A binder for this site faces a problem of mixed chemistry: oily helical side chains lie near strands and loops that offer charges and backbone hydrogen-bonding groups. Covering the oily ones sheds water favorably, but any polar group buried along the way needs a new partner.

The target is a Bacteroidota protein of the polyketide cyclase/dehydrase and lipid transport family, or possibly one domain of it: MKPINNSAPVKAEKSIIINSDIDKVWQILTDIDNWSNWNSDISKSKINGEIRKAQTFDWKTGGTKLHSEIHTYNPKNKFGWTGKVLGVYAIHNWNLTETENGTTVLVAESMEGFLAKLFRKSFQKTLENGMTNWLELMKKECEK

The starting binder is a helical miniprotein of 82 residues: MTIWERLSPEEKERFRRVMDRLIKKHPRLGRKYRDRMRAMAEDMDPDAREPFLELLEIVEEIVDKYEDAGGEDDEAAEEFLQ

Folding the sequences together gives this model.
Amino acid sequence: MKPINNSAPVKAEKSIIINSDIDKVWQILTDIDNWSNWNSDISKSKINGEIRKAQTFDWKTGGTKLHSEIHTYNPKNKFGWTGKVLGVYAIHNWNLTETENGTTVLVAESMEGFLAKLFRKSFQKTLENGMTNWLELMKKECEK
Amino acid sequence: MTIWERLSPEEKERFRRVMDRLIKKHPRLGRKYRDRMRAMAEDMDPDAREPFLELLEIVEEIVDKYEDAGGEDDEAAEEFLQ
């Protein structure tokens, strides 16, 4: 799995326990075309073919259009992508672990490049808040 | 929530200083960067677009300031556009 850049100016990791089996959590996480139906921060999302390593998807989050490429697709375990916009390079990684009564979800992201250095404080705060929101919305969707 | 609305005045001023230095040295790449920002702004939702347009205005002012200057493209500056 492509690791996040631990030397990046902007980076975070967060986790949540979801009271749902790993198959359902994996389906909710990786059904890219459906993200906009349950994550209010994502207004559009579309995968550009069959989900696999090297497949791309286009999405809009926080009102900004992004183009991303999947670097890892290991069913029920690991899912990750990269993205670039205006000189910001992001690595975004998900890890699922089955527990006795549910699923632990770990998300990690790093952002590097010119704007990430300049806007370090604001980008860091937005990343942390966005991760919390993504995890909470995913938990809500999975536990319906 | 958009990343653009949380930018501080201090961060915007740093952006202006860095962009001025860069575009003064590489005015053609400055125009390309502005064009990418314009295209991006067209696709943004209104809430993201308004604060982003503040940054674009900074770049527009700087590009106009150096408009008549010729310059050489620089591989390092082009990395910035990726």
């Amino acid at each position: 799995m492509k690791p996040i850049n631990n030397s990046a100016p902007v980076k975070a990791e967060k986790s949540i326990i979801i009271n749902s089996d790993i198959d359902k959590v994996w389906q909710i996480l990786t059904d890219i075309d459906n993200w906009s139906n349950w994550n209010s921060d994502i207004s559009k999302s579309k995968i550009n073919g069959e989900i696999r390593k090297a497949q791309t998807f286009d999405w809009k989050t926080g009102g900004t259009k992004l183009h991303s490429e999947i670097h890892t697709y290991n069913p029920k375990n690991k899912f990750g992508w990269t993205g670039k916009v205006l000189g910001v390079y992001a690595i975004h990684n998900w890890n699922l672990t089955e527990t006795e009564n549910g699923t632990t979800v770990l998300v990690a992201e790093s952002m590097e490049g010119f704007l990430a250095k300049l806007f370090r404080k604001s980008f860091q705060k937005t990343l942390e808040n966005g991760m919390t929101n993504w995890l909470e919305l995913m938990k809500k969707e999975c536990e319906k | 929530m958009t990343i653009w609305e949380r930018l501080s005045p201090e961060e915007k001023e740093r952006f202006r200083r860095v962009m001025d230095r860069l575009i003064k040295k590489h005015p053609r790449l400055g125009r390309k960067y502005r064009d990418r920002m314009r295209a991006m702004a067209e696709d943004m939702d209104p809430d993201a677009r308004e604060p982003f347009l503040e940054l674009l205005e900074i770049v527009e002012e700087i590009v106009d300031k150096y408009e008549d200057a010729g310059g050489e493209d620089d591989e390092a500056a082009e990395e910035f556009l990726q």

All structures and outcomes here are computed by a prediction model, and real binding may differ. Each design mutates the running best, initially the starting binder, and its mutations are carried forward only where stated. Target residues are always labelled as such; all others are the binder's.

## Design 1: The first helix and its neighbors

What does W4->M/E11->D/R14->L/L55->R do? W4 hydrogen-bonds to target T64, E11 to target S122 and R14 to the backbone of target L118. E11 and L55 both lie against target F119.

Result: Predicted affinity falls sharply. M4 and R55 find no steady partner, while D11 and L14 make nonpolar contact but lack the hydrogen bonds. Aspartate may be too short to reach, though any of these losses could be responsible.

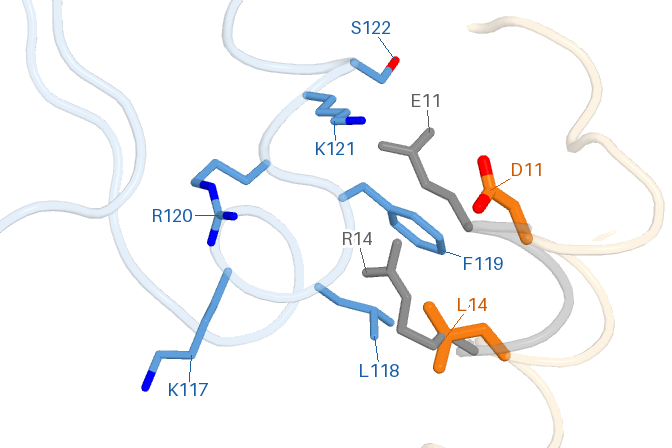
E11->D and R14->L near target L118, F119 and S122, with old side chains gray, new ones orange and target residues blue. Throughout, dashed lines are the polar contacts of just the one model drawn; a bond that most other predictions lack is treated as absent in the text.

## Design 2: Introducing charges

How does L7->D/M19->K fare? L7, in the opening loop, rests on target F119, and M19, in helix 1, on target F114.

Result: This is a much poorer predicted binder, which the model cannot place reliably. Charges are costly to strip of water and press against phenylalanine rings, a plausible cause at either position.

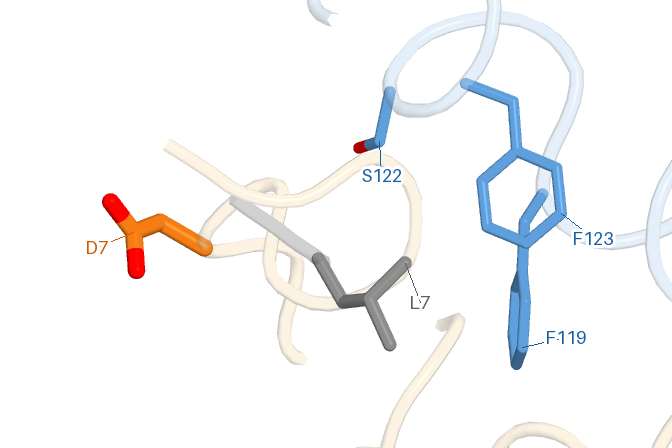
L7->D overlaid on the earlier design's pose, beside target F119, S122 and F123.

## Design 3: Across the interface

What follows from E11->A/F15->L/D43->N/Q82->E? E11 bonds to target S122, F15 covers target L115 and F119, and D43 in helix 2 forms a salt bridge with target K65. Terminal Q82 only grazes the target.

Result: The modelled interface deteriorates. A11 loses the hydrogen bonds, N43 loses the salt bridge and L15 trades target L115 for L118. E82 pairs with target K84 and bonds to the backbone of target G87, apparently too little to compensate.

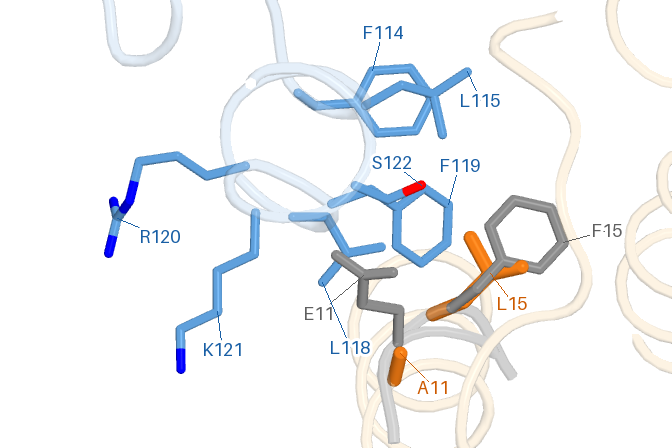
F15->L and E11->A beside target L115, L118, F119 and S122.

## Design 4: Shorter side chains

How does the opening loop respond to R6->Q/L7->A? The backbone of R6 hydrogen-bonds to target S122, and L7 sits on target F119.

Result: Predicted affinity is essentially unchanged. Q6 has no lasting contact and A7 hardly reaches target F119, while F15 adds target L118. Leucine's bulk thus seems dispensable at position 7.

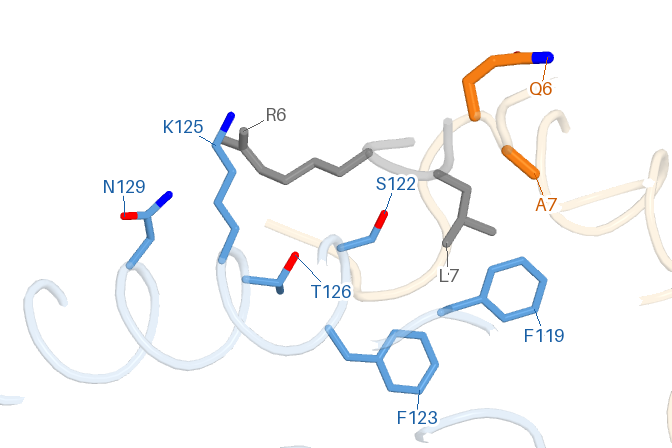
L7->A and R6->Q near target F119, S122 and F123.

## Design 5: Amides at the N-terminus

What about M1->Q/R6->N? M1 only brushes target D41, G62, T126 and N129, and R6 has its backbone bond to target S122.

Result: The modelled interaction gets stronger, and this becomes the running best. The backbone of Q1 bonds to target D41, and N6 keeps the bond to target S122. I3 gains target M111, F15 gains target L118, and E11 bonds to the backbone of target K121. The loop may be seating better, but neither mutation can take sole credit.

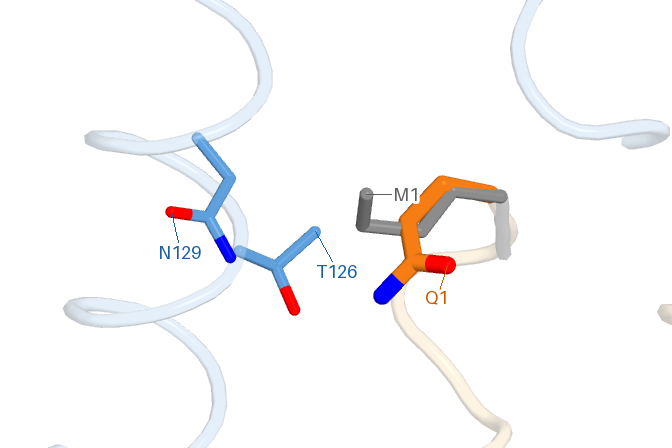
M1->Q beside target T126 and N129.

## Design 6: Polar substitutions

Does T2->N/K24->E make a difference? T2 hydrogen-bonds to the backbone of target G62; K24 in helix 1 has no regular partner on the target.

Result: The design scores level with the running best. N2 loses the bond and E24 stays unengaged. I3 leaves target M111 and the D43 salt bridge disappears, while Q1 meets target T126 and G130. These contacts may simply offset one another.

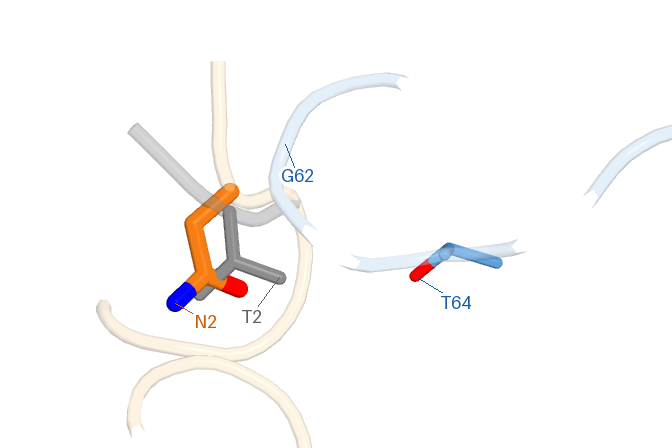
T2->N next to target G62 and T64.

## Design 7: A charge and a hydroxyl

What is the effect of Q1->E/Y33->F? Q1 has its backbone bond to target D41. In the running best, Y33 of helix 2 touches target L86 and F114 and bonds to the L86 backbone.

Result: The modelled interface is about as good as before. E1 loses its bond, and F33 retains only nonpolar contact with target L86. N6 gains a bond to target T126, and L7 reaches target F123. The tyrosine hydroxyl appears optional.

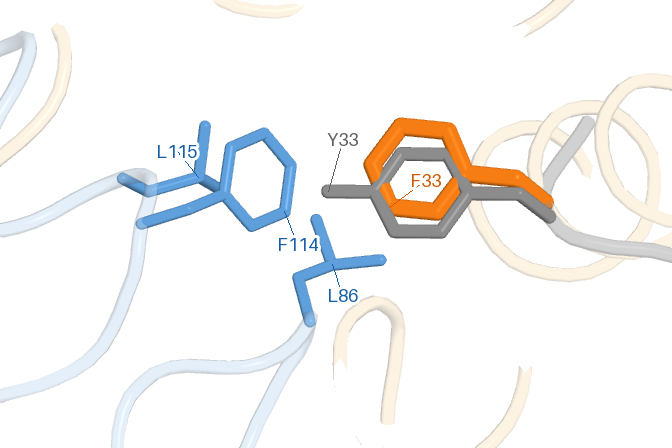
Y33->F beside target L86, F114 and L115.

## Design 8: Adding aromatic rings

Where does T2->F/L55->Y lead? T2 bonds to the backbone of target G62, and L55 in helix 3 meets target F119.

Result: The design scores far below the running best. The binder shifts: F2 lies on target G62, Y55 scarcely touches target F119, and Q1 and I3 lose contacts. Since asparagine was tolerated at position 2, the trouble is more likely the bulk of one or both rings than the missing hydrogen bond.

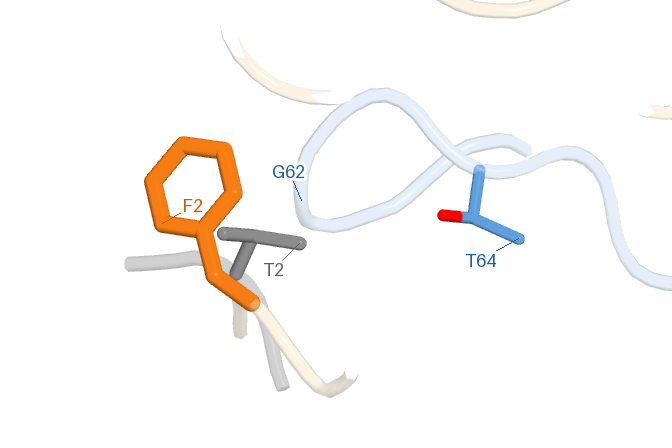
T2->F near target G62 and T64.

## Design 9: Redistributing bulk

What happens with W4->Y/Y33->S/M44->W/F80->V? W4 bonds to target T64 and touches target L115. Y33 contacts target L86, and both it and F80 of helix 4 meet target F114. M44 skims target K60, G63 and T64.

Result: The modelled interaction gets much weaker. Y4 contacts target L115 and F123, W44 takes up target T64, and S33 and V80 disengage. The binder moves, and Q1, T2 and E11 lose hydrogen bonds. Altered shape is a likely cause, though no single mutation is isolated.

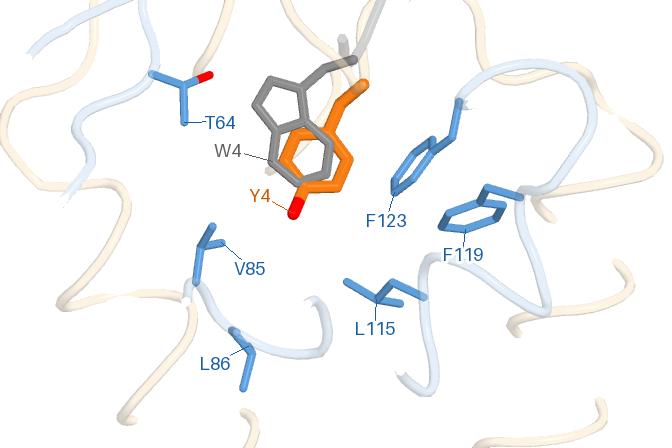
W4->Y among target T64, L115 and F123.

## Design 10: Reshaping nonpolar contacts

How does I3->L/N6->S/F15->V/L81->Y compare? I3 touches target M111, F123 and T126, and N6 bonds to target S122. F15 spans target L115, L118 and F119, while L81 meets target F114.

Result: There is a large fall in predicted affinity. L3 keeps only target F123, V15 only target F119, and S6 and Y81 lose their hold. Valine is probably too small to cover what F15 did, although the other mutations may contribute.

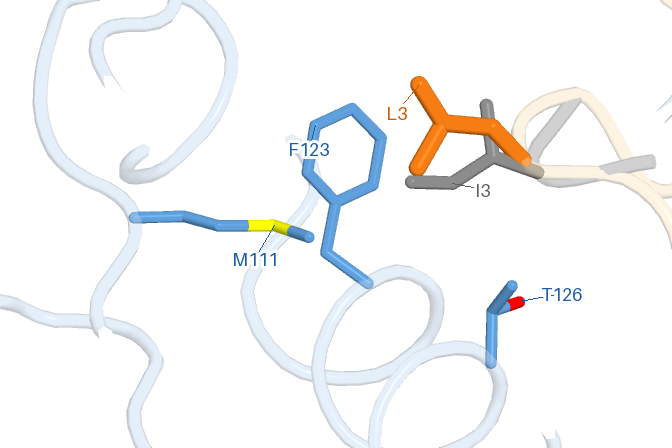
I3->L beside target M111, F123 and T126.

## Design 11: Tyrosines and leucines

What comes of L7->Y/E11->Y/M19->L/A48->L? L7 and E11 flank target F119, with E11 also bonding to target K121 and S122. M19 touches target F114, and A48 in helix 3 sits against target G63.

Result: The design is a far poorer predicted binder, with no trustworthy placement on the target. Contacts therefore cannot explain the outcome; crowding at positions 7, 11 or 48 and the loss of glutamate's bonds are possibilities.

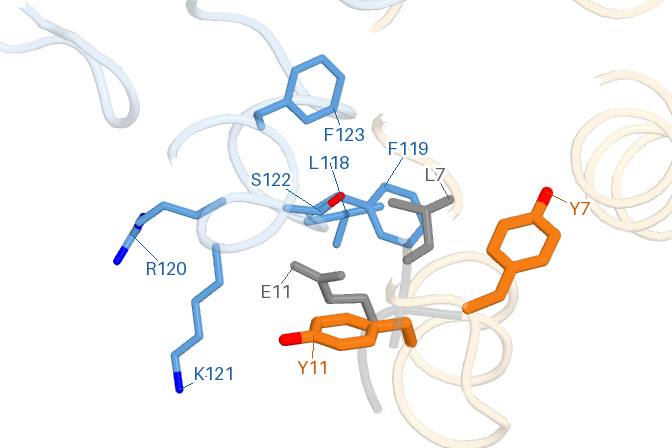
E11->Y and L7->Y near target F119, K121, S122 and F123.

## Design 12: The C-terminal helix

What does F80->I/L81->S change? Both original residues lean on target F114.

Result: Predicted affinity holds roughly steady. Neither replacement stays in contact, and V18 now reaches target F114. Helix 4 seems to add little there, perhaps because helix 1 can cover the same ring.

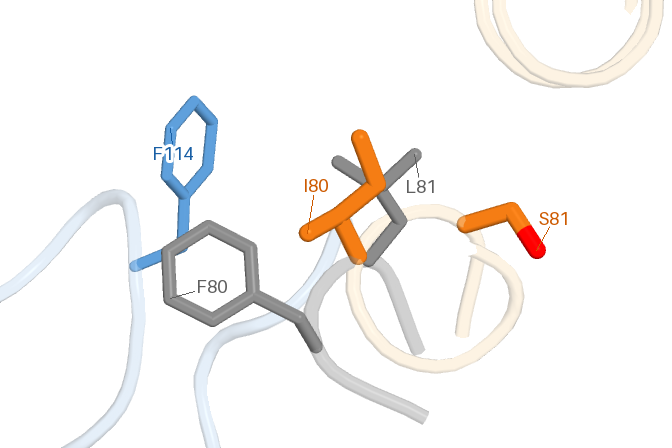
L81->S and F80->I with target F114.

## Design 13: Side chains along the binding face

How does W4->M/R14->I/M19->F/R36->K perform? W4 contacts target T64 and L115, R14 lies along target L118 and bonds to its backbone, M19 meets target F114, and R36 grazes target L86.

Result: The modelled interface deteriorates greatly. M4 disengages and I14 hardly meets target L118, although F19 retains target F114 and K36 settles on target L86. As in design 1, W4 and R14 go together, so either or both may matter.

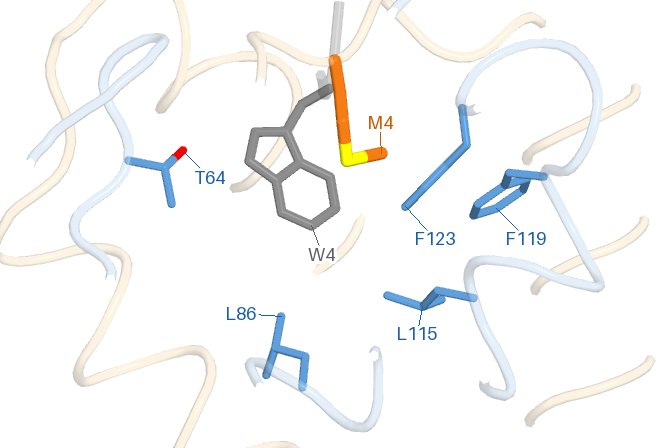
W4->M amid target T64, L115, F119 and F123.

## Design 14: Tyrosines on separate helices

What results from M40->Y/L81->Y? M40 in helix 2 covers target V85 and L86, and L81 touches target F114.

Result: The design scores about the same as the running best. Y40 keeps methionine's partners and adds target T64, while Y81 disengages. W4 exchanges its hydrogen bond for contact with target L86, F119 and F123, suggesting that its broad ring matters more than that bond.

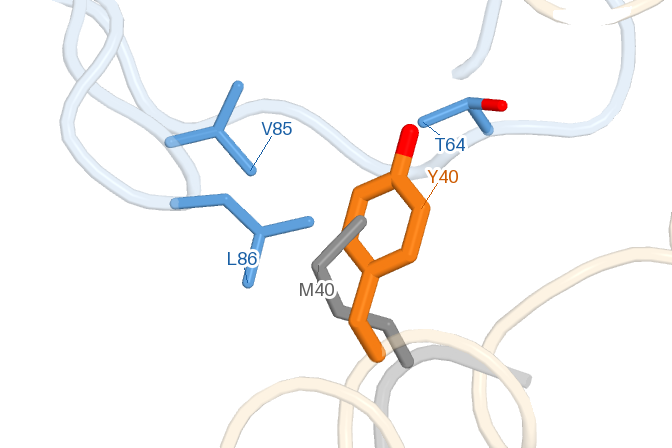
M40->Y over target T64, V85 and L86.

## Design 15: Both ends of the chain

What does T2->N/I3->L/D68->G/F80->E bring? T2 bonds to target G62, I3 contacts target M111, F123 and T126, and F80 touches target F114. D68 sits in a loop with no steady target contact.

Result: Predicted affinity rises, making this the running best. L3 holds target F123 and T126, Q1 gains target T126, and L7 gains target F123. N2 and E80 only brush the target, and G68 remains unengaged. The contacts do not clearly explain the gain, and both T2->N and I3->L appeared earlier in designs that did not improve.

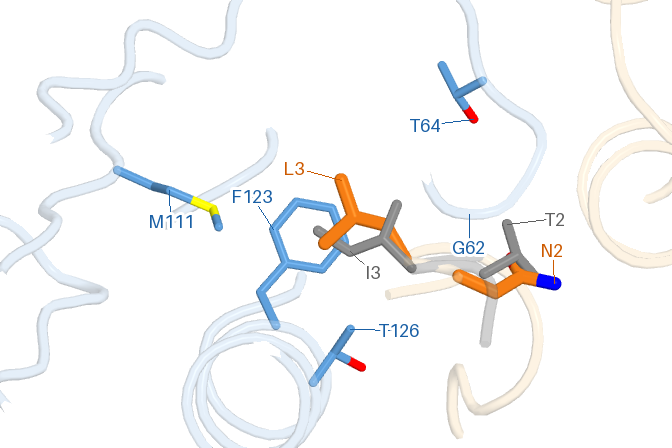
I3->L and T2->N near target G62, M111, F123 and T126.

## Design 16: A larger residue and a smaller one

What is the outcome of L7->W/D43->T? L7 now touches target F119 and F123. D43 pairs with target K65, and its backbone bonds to target K60.

Result: The modelled interaction gets weaker. W7 keeps only target F119, and N6 loses its bond to target S122. T43 preserves the backbone bond but cannot form a salt bridge. Crowding of the loop or the missing charge may be responsible.

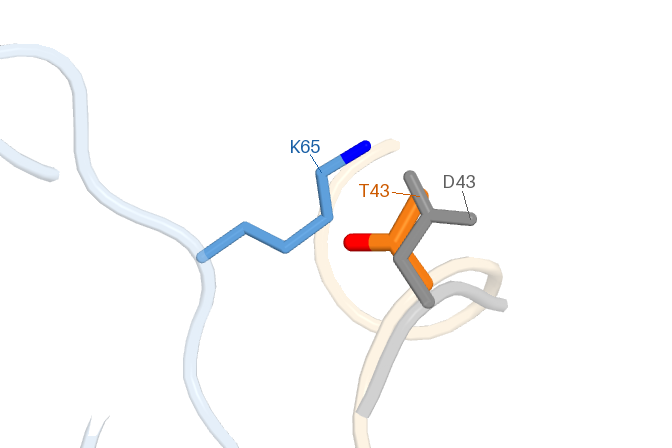
D43->T beside target K65.

## What the predictions favor

Design 15 is the overall best, a far better predicted binder than the start, with a confidently modelled interface. It carries M1->Q/T2->N/I3->L/R6->N/D68->G/F80->E.

Its sequence is: QNLWENLSPEEKERFRRVMDRLIKKHPRLGRKYRDRMRAMAEDMDPDAREPFLELLEIVEEIVDKYEGAGGEDDEAAEEELQ

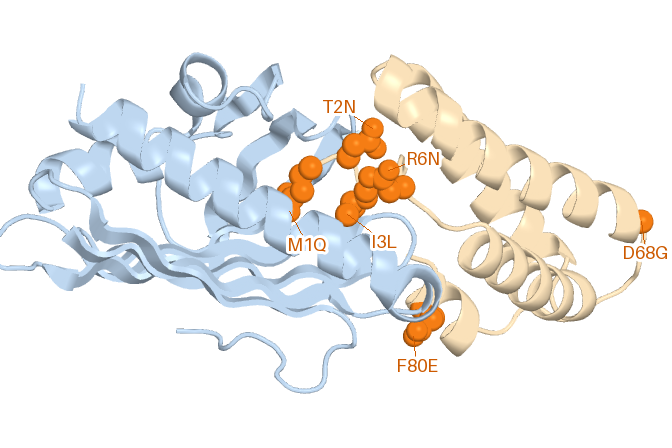
The whole final complex, with the target pale blue, the binder pale orange and side chains that differ from the start as orange spheres.

The predictions favor nonpolar cover for target F114, L115, L118, F119 and F123: large aromatics at W4 and F15, with aliphatic chains at L3, V18, M19 and L55. Target V85 and L86 take Y33, M37, M40 and F52, with phenylalanine acceptable at 33 and tyrosine at 40.

Polar contacts border this patch. The favored ones are glutamate at 11 for target K121 and S122, arginine at 14 for the backbone of target L118, and aspartates at 43 and 45 for target K65 and K60. Positions 1, 2 and 6 suit neutral amides, while 80 and 81 are permissive.

Because mutations came in groups, the cautions are inferences. The predictions argue against charge at 7, 19 or 55, aromatic bulk at 2, 7 or 55, smaller side chains at 4 or 15, and replacing E11, R14, M19 or D43.